# An antibody Fv against an Arthrobacter HPt domain-containing protein

The target is the HPt domain-containing protein of Arthrobacter sp. MN05-02.

Target sequence: MSFLVTFTSLLGPRIARIEAAFTDKDREELITALLSLHASSTMAGAQRLQATTTHALAAEPIEDQTPGPLLEQLAAEAREFEDAARAYLQDEGVPTRTPGV

Starting Fv, numbered sequentially along each chain: VH: DVQLQESGPSLVKPSQTLSLTCSVTGDSINNPFLSWIRKFPGNRLEYMGYVLNKNRTRYNPSLKSRISITRDTSKNQYYLDLNSVTTEDTATYYCANIGLQYWGQGTLVTVSA VL: DIVLTQSPATLSVTPGNSVSLSCRASQSVDDELHWYQQKSHESPRLLIKFTSGLESGIPSRFSGSGSGTDFTLSINSVETEDFGMYFCQQSLYFPPTFGGGTKLEIK

A model of the two together, with the target as the first chain:
């Protein structure tokens, strides 16, 4: 139950970890950050995030792919999921927190 | 659902190469990641490494000079080679998918003279 | 490598009672702590992902909590099918590492 709330609250930090790994050109950290988002998205049923991270993991060399479009797509998919999750939790009567606090 | 099955010899002599195959079946769209894990006598689990698409790998440093993990994506098969084995490599070997969500049944490999 | 210390090593319980199993990490693993059950002659079975995420098909009597370095797996009203080994695993840092396990046995 609380997994959905925790997953959603961690989307921002997970995407930031990916961005930092690109900035640092840290291949091993980038793979780890992408796998972390991929695995948690799979668990949450966030199919678009899962698919996007799968494609990112396929790049070779992974650290040389263009990060801007990937990061924009991940951010957009995260916002889309957050909105859907918030609506679902409100319909089930589960309290939700305002993002950004 | 994804199904994984390990296959290979159950007995290997010291100094030889341990070679195992993991066959993956089921609906595993866009899941290029496979891991090998082993469980020693006494319940200690050790992550051995992974392979992604295009044979991109990362290995546990404890095994780096001895381990090779490869894949054949057209057959959905993944391979573990561990060279120069000793009796300390006696373990049950598992393959598992991304996130270690789905595991094979495991195969016991005994290294004995 | 991140060391995960599970306690107790063995936990004896009468079916119907509730138990808690502990996993402590040598440094923070954020929420990337997962729980597995392994029965004799079977492969590990994922129970809880990311501290508190119940895996599909796992009974709701299983729950996980904690953060950072201290994590708990709780089993409400233990059933006879729950006896076996339980392992925690972290995925924040490579290599992923496992705890030494807790054996849950009938009292």
């Amino acid at each position: 139950m609380s997994f959905l709330v925790t997953f959603t609250s961690l989307l921002g930090p997970r995407i930031a970890r990916i961005e930092a790994a690109f900035t640092d050109k840290d291949r091993e950290e980038l793979i780890t950050a992408l796998l972390s988002l991929h695995a948690s998205s799979t668990m949450a049923g966030a199919q678009r995030l899962q698919a996007t991270t799968t494609h990112a993991l396929a790049a070779e060399p992974i650290e040389d792919q263009t990060p801007g479009p990937l990061l924009e797509q991940l951010a957009a998919e995260a916002r889309e999921f957050e909105d859907a999750a918030r609506a679902y939790l409100q319909d089930e009567g589960v309290p939700t927190r305002t993002p950004g606090v | 659902d994804v199904q994984l099955q390990e296959s290979g010899p159950s007995l290997v002599k010291p100094s030889q190469t341990l070679s195992l195959t993991c066959s993956v079946t089921g609906d595993s769209i866009n899941n290029p990641f496979l891991s090998w894990i082993r469980k020693f006598p006494g319940n200690r689990l050790e992550y051995m490494g992974y392979v992604l698409n295009k044979n991109r790998t990362r290995y546990n440093p404890s095994l780096k000079s001895r381990i090779s993990i490869t894949r054949d994506t057209s057959k959905n098969q993944y391979y573990l080679d561990l060279n120069s084995v000793t009796t300390e490599d006696t373990a049950t070997y598992y393959c598992a998918n991304i996130g270690l969500q789905y595991w094979g049944q495991g195969t016991l490999v005994t290294v004995s003279a | 490598d991140i060391v995960l210390t599970q306690s107790p090593a063995t936990l004896s319980v009468t079916p119907g009672n509730s138990v808690s199993l502990s996993c402590r990490a040598s440094q923070s693993v954020d929420d990337e702590l997962h729980w597995y059950q392994q029965k004799s002659h079977e492969s590990p079975r994922l129970l809880i992902k990311f501290t508190s995420g119940l895996e599909s098909g796992i009974p709701s009597r299983f729950s996980g909590s904690g953060s950072g370095t201290d994590f708990t797996l709780s089993i409400n009203s233990v059933e006879t099918e729950d006896f076996g080994m339980y392992f925690c695993q972290q995925s924040l840092y490579f290599p992923p590492t496992f705890g030494g396990g807790t054996k849950l046995e009938i009292k």

Nothing here is measured experimentally: all structures and binding effects are computational predictions.

## The light-chain loops and CDR-H2

In silico, the affinity of the mutant carrying VH F33R, VL E32D and VL S52G declines relative to the baseline, which for now is the starting design. In that design, VL Glu32 forms a salt bridge with target Arg14 and a hydrogen bond with target Ser36, VL Ser52 hydrogen-bonds to target Ser2, and VH Phe33 has no consistent partner. The mutant cannot be placed reliably on the target, so its contacts are unknown. Aspartate keeps the charge of glutamate but may lack the reach, although any of the three mutations could be responsible.

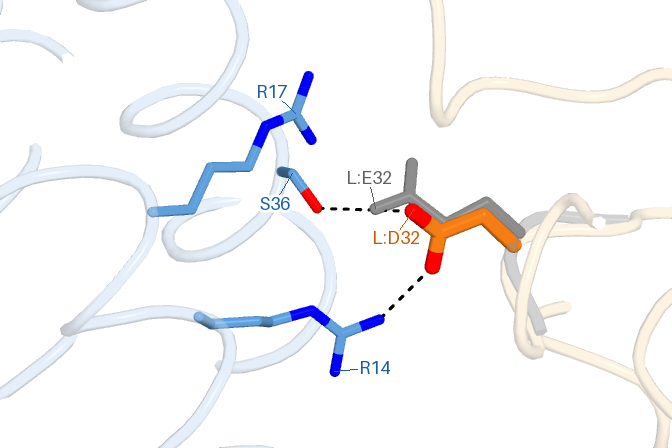
VL E32D near target Arg14, Arg17 and Ser36, with the old side chain in gray, the new one in orange and target residues in blue. Each close-up shows one of several predicted models, with close polar atoms joined by dashes; the text follows the consensus of the predictions, so the two can differ.

As for VH K54G, VH R56I and VL E32R together, the binder is predicted to end up binding worse. In CDR-H2, VH Lys54 only grazes target Glu60. VH Arg56 forms a salt bridge with that glutamate, hydrogen-bonds to the backbone of target Leu57 and Ala59, and lies against target Ile31, Ile62 and the like-charged Arg27. No dependable pose emerges for the mutant. Isoleucine cannot make those polar contacts, and an arginine at VL 32 would face the positive target Arg14, but these effects cannot be separated.

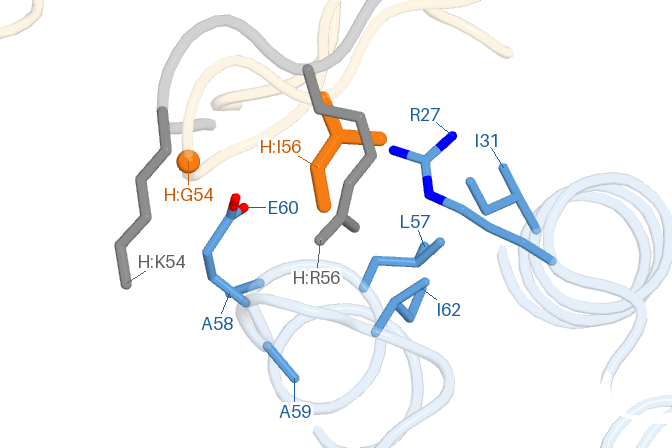
VH R56I and K54G, with target residues including Arg27, Ile31 and Glu60.

The pairing of VL S52A and VL G53D is computed to be unfavorable for binding. Alanine lacks the hydroxyl that bonds to target Ser2, while aspartate brings a charge to where VL Gly53 skims target Phe3 and Met43. The mutant's placement is uncertain, but a carboxylate beside these nonpolar side chains could be costly because it must shed water with little in return.

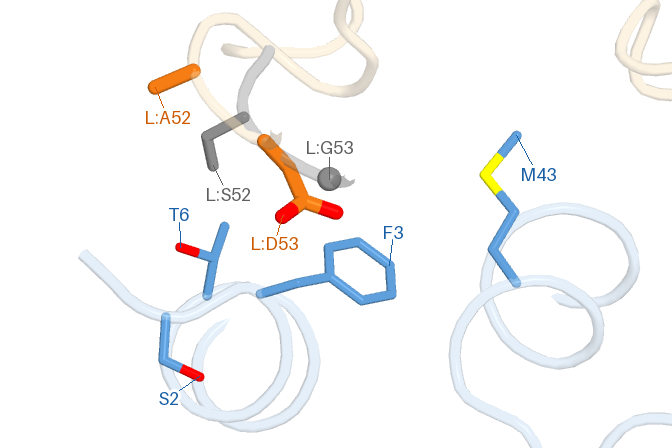
VL G53D and S52A near target Ser2, Phe3, Thr6 and Met43.

## CDR-H3 and the flanking aromatic residues

The VH G99D mutant gains predicted affinity. VH Gly99, in CDR-H3, hardly reaches target Ala39, whereas the aspartate rests against it and hydrogen-bonds to target His38. Elsewhere, VL Glu32 loses its salt bridge with target Arg14. The gain belongs to this single mutation, probably because a short polar side chain fills unused space and finds a partner. VH Asp99 becomes part of the baseline.

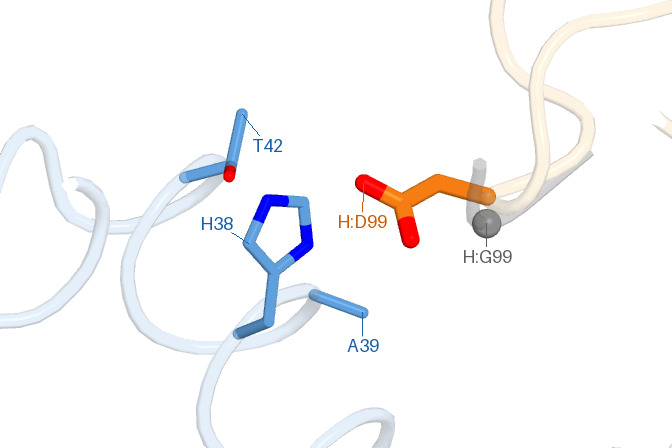
VH G99D beside target His38, Ala39 and Thr42.

Under VH F33K, VH R56E and VL E32D, modelled affinity for the target goes down sharply. In the current baseline, VH Phe33 covers target Thr54, Leu57 and Ala58, VH Arg56 pairs with target Glu60, and VL Glu32 bonds to target Ser36. The mutant has no trustworthy pose. Lysine would put a charge on a largely nonpolar patch, and glutamate at VH 56 would turn attraction to target Glu60 into repulsion, so there are several plausible causes.

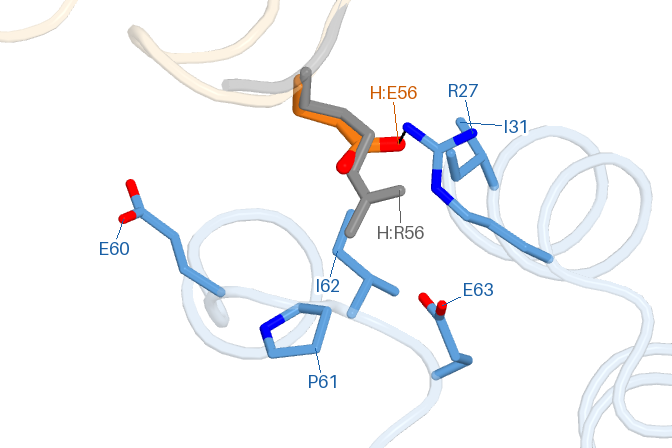
VH R56E among target residues including Arg27, Glu60 and Glu63.

Predicted binding after VH F33Y and VL F50G is much weaker. VL Phe50, in CDR-L2, sits against target Phe3, Arg14, Ala39 and Ser40, and glycine has no side chain to occupy that space. Tyrosine keeps the ring at VH 33 but adds a hydroxyl near the Leu57 patch of the target. Losing the VL ring seems the more drastic change, though the unresolved pose and paired mutations leave this an inference.

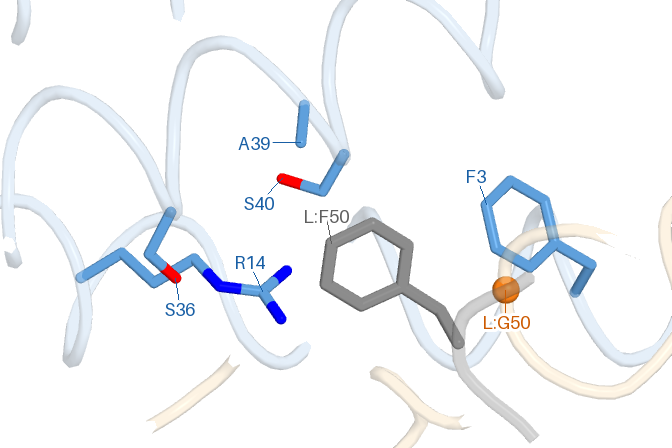
VL F50G with target Phe3, Arg14, Ser36, Ala39 and Ser40.

## Around target Met43 and Glu60

In silico, the mutant with VH N30E, VH N55E and VL E55F improves on the baseline's affinity. VL Glu55 only brushes target Met43, while phenylalanine settles against it, a natural match of aromatic ring and thioether. The new glutamates have no evident benefit: VH Glu30 gives up asparagine's faint touch on target Thr54, and VH Glu55, replacing a residue with no steady partner, approaches the like-charged target Glu60.

Nearby, VH Leu52 shifts from target Ile31 to Leu57, and VH Arg56 loses its salt bridge to target Glu60. The phenylalanine is the readiest explanation for the gain, but it is not tested alone. All three mutations are carried forward.

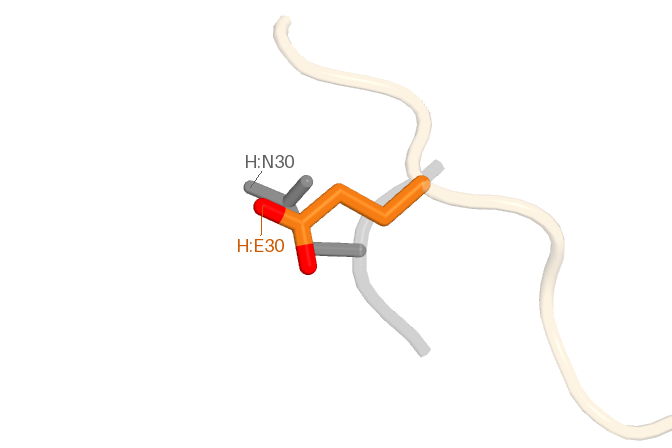
VH N30E, with no target residue close enough to be drawn.

As for VH E55G, VH D99E and VL D31T, the binder is expected to end up binding far worse. Glycine removes the negative charge near target Glu60. The longer VH Glu99 still meets target Ala39 and reaches Met43, but hydrogen-bonds to target Thr42 instead of His38. VL Asp31 had rested on target Leu10 and formed a salt bridge with Arg14, whereas threonine keeps only a glancing contact with Leu10.

The whole pose shifts, with VH Phe33 moving off target Ala58 toward Leu35 and His38, and VH Asn53 losing its hydrogen bonds to target Ala58 and Glu60. The new contacts apparently do not compensate for the displaced ones.

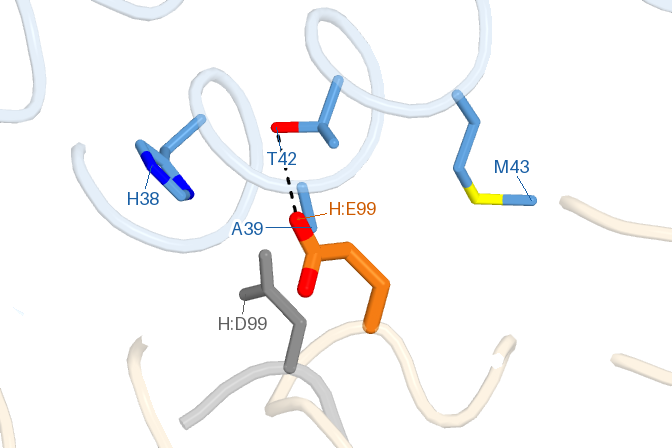
VH D99E with target His38, Ala39, Thr42 and Met43.

The combination of VL F50T and VL F55Y is predicted to be strongly unfavorable for binding. Both baseline phenylalanines touch target Met43, and VL Phe50 also retains its surface against target Phe3, Arg14, Ala39 and Ser40. The mutant's binding mode cannot be established. Threonine, like glycine earlier, is probably too small to replace that ring, although the extra hydroxyl at VL 55 may also contribute.

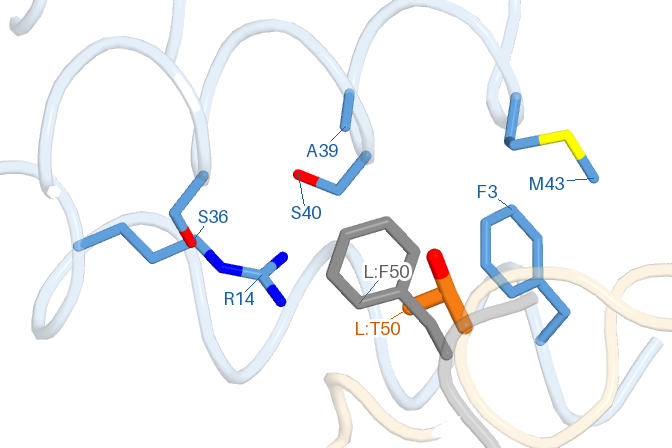
VL F50T among target residues including Phe3, Arg14, Ala39 and Met43.

## The central helix and its charged neighbors

The mutant with VH F33P and VL D31Q loses much of its computed affinity. Proline removes the ring that covers target Thr54, Leu57 and Ala58, and it constrains the CDR-H1 backbone. Glutamine can hydrogen-bond but cannot reproduce the salt bridge from VL Asp31 to target Arg14. With no credible pose to inspect, either loss could account for the drop.

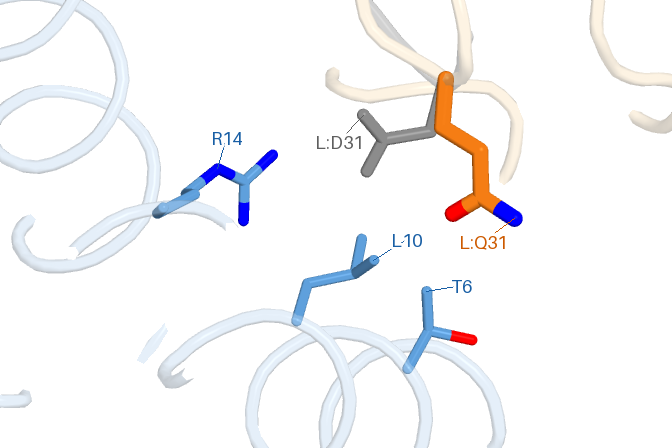
VL D31Q near target Thr6, Leu10 and Arg14.

Under VH D99F and VL L92Q, predicted affinity goes down. VH Phe99 lies against target Leu35, His38 and Ala39, but cannot keep aspartate's hydrogen bond to His38. VL Gln92 preserves the bond that leucine's backbone makes to target Arg17. VH Leu52, Lys54 and Arg58 pick up contacts, while VH Phe33 leaves target Thr54 and Ala58, and VH Tyr50 leaves target Leu35. The bulky new ring may be unsettling its neighbors.

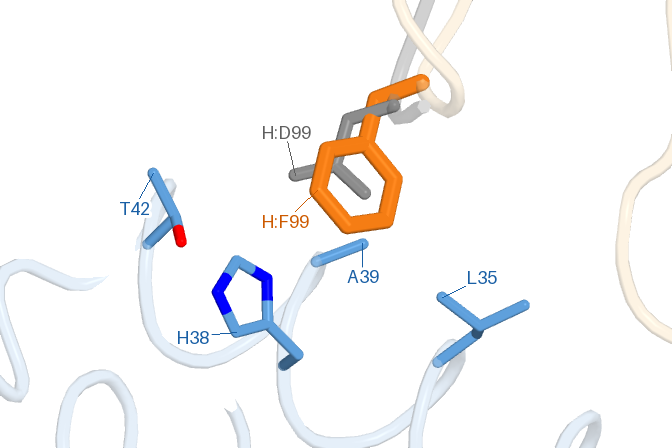
VH D99F with target Leu35, His38, Ala39 and Thr42.

Modelled binding after VH R58H, VL E32A and VL F55W is far weaker. VH Arg58 forms a salt bridge with target Glu28 and a hydrogen bond with target Thr32; the shorter, mostly neutral histidine merely touches Glu28. VL Ala32 loses the bond to target Ser36, while VL Trp55 stays against target Met43. VH Arg56 gains a salt bridge with target Glu63, and VH Phe33 slips off target Ala58. The lost polar contacts on the target's central helix are a likely cause, though no single mutation is isolated.

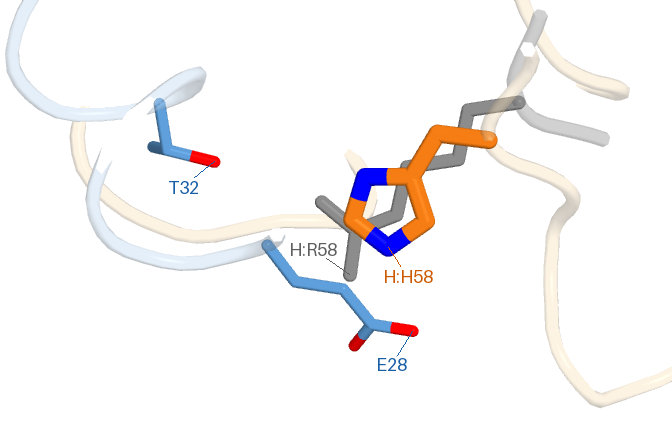
VH R58H beside target Glu28 and Thr32.

## CDR-L3 and the interface rim

In silico, the affinity of the VL L92Q mutant is on par with the baseline, which stays unchanged. The hydrogen bond to target Arg17 survives, as it comes from the binder's backbone, and VH Arg56 loses contact with target Ile31 at no apparent cost. This result also points to VH D99F as the probable cause of the decline when the two were combined.

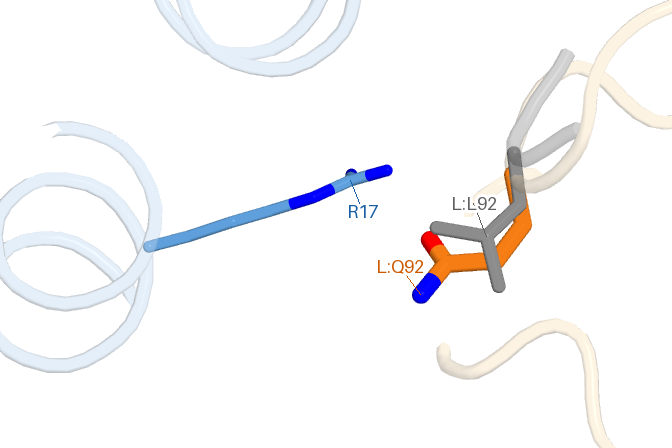
VL L92Q next to target Arg17.

As for VH R56T with VL L92R, the binder is predicted to end up binding better. Threonine gives up arginine's bonds to the backbone of target Leu57 and Ala59 and its contact with Ile62, and only skims target Arg27 and Ile31. It also removes a positive charge beside target Arg27, which now bonds to the backbone of VH Glu55. VH Asn53 loses its bond to target Glu60.

VL Arg92 trades the backbone hydrogen bond for close contact with target Arg17, despite their like charges. Relief of repulsion at VH 56 may help, but the contacts do not fully explain the gain. Both mutations join the baseline.

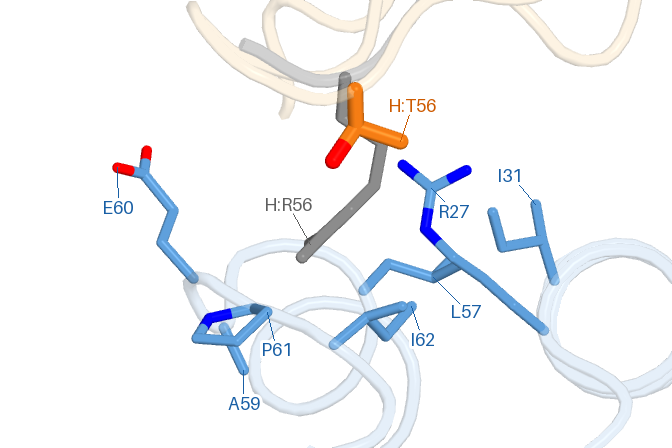
VH R56T with target residues including Arg27, Ile31, Leu57 and Glu60.

The set of VH I29L, VH Q101D and VL S52T is computed to be favorable for binding. Neither residue at VH 29 steadily touches the target. VH 101 goes from grazing target Thr42 and Met43 to grazing only Thr42, and VL 52 from grazing target Ser2 and Phe3 to only Phe3. The notable change is indirect: VH Glu30 now hydrogen-bonds to target His38 and Thr54. A subtle adjustment of CDR-H1 could explain this, though the responsible mutation is unknown. All three are kept.

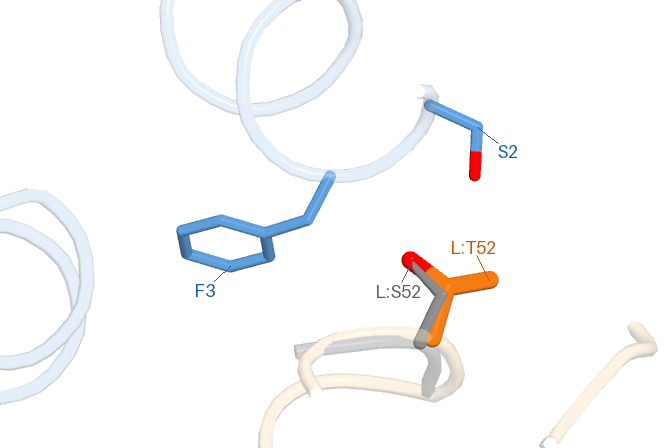
VL S52T near target Ser2 and Phe3.

The VH K54Y mutant roughly keeps its predicted affinity. Lysine has no lasting target contact, whereas tyrosine leans on target Glu60. VH Leu52 and Asn53 gain contact with target Ile31 and Ala58, respectively, and VH Glu30 swaps its hydrogen bond from target Thr54 to Gln50. Extra contact at this rim seems to bring little, and the mutation is not retained.

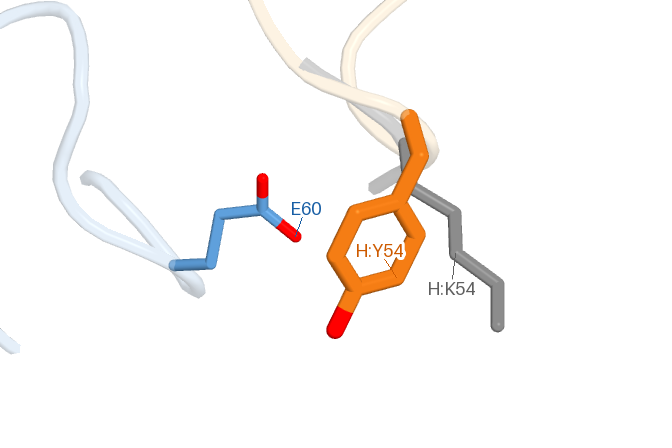
VH K54Y beside target Glu60.

## What this target wants from a binder

The best design carries VH I29L, N30E, N55E, R56T, G99D and Q101D, together with VL S52T, E55F and L92R. It is predicted to bind far better than the starting Fv, and its interface is modelled with confidence.

Final sequence: VH: DVQLQESGPSLVKPSQTLSLTCSVTGDSLENPFLSWIRKFPGNRLEYMGYVLNKETTRYNPSLKSRISITRDTSKNQYYLDLNSVTTEDTATYYCANIDLDYWGQGTLVTVSA VL: DIVLTQSPATLSVTPGNSVSLSCRASQSVDDELHWYQQKSHESPRLLIKFTTGLFSGIPSRFSGSGSGTDFTLSINSVETEDFGMYFCQQSRYFPPTFGGGTKLEIK

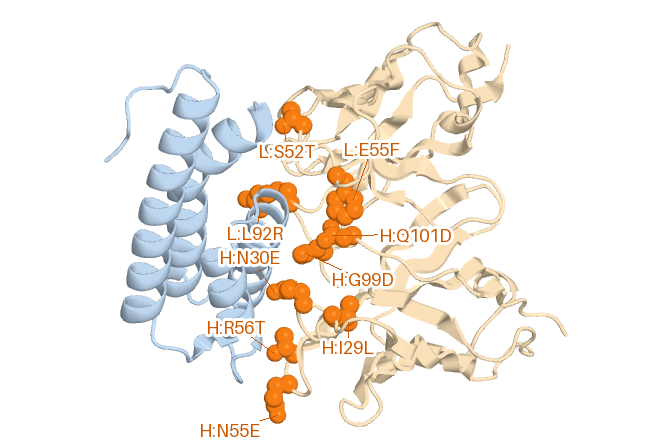
The final complex, with the target in pale blue, the binder in pale orange and side chains that differ from the start as orange spheres.

The predictions favor nonpolar cover along the target's helices: VL Phe50 against target Phe3 and Ala39, VL Phe55 against target Met43, VH Ile98 against target Leu35, and VH Phe33 and Leu52 around target Leu57.

They also favor polar side chains of the appropriate length. Aspartate at VH 99, bonded to target His38, is the only improvement isolated by a single mutation. VH Glu30 and Asn31 engage the same histidine, and VH Arg58 reaches target Glu28 and Thr32. Acidic CDR-L1 complements the target's arginines: in the final model VL Asp31 pairs with Arg14, while VL Glu32 pairs with Arg17 and bonds to Ser36.

There is more latitude at VH 54 and VL 92, and VH 56 accepts a small polar residue. The predictions argue against shrinking VL Phe50, replacing VH Phe33, enlarging VH Asp99, adding charge at VL 53, or disturbing VL Asp31, VL Glu32 and VH Arg58. Most of these cautions come from combined mutations, so they are less certain for any one position.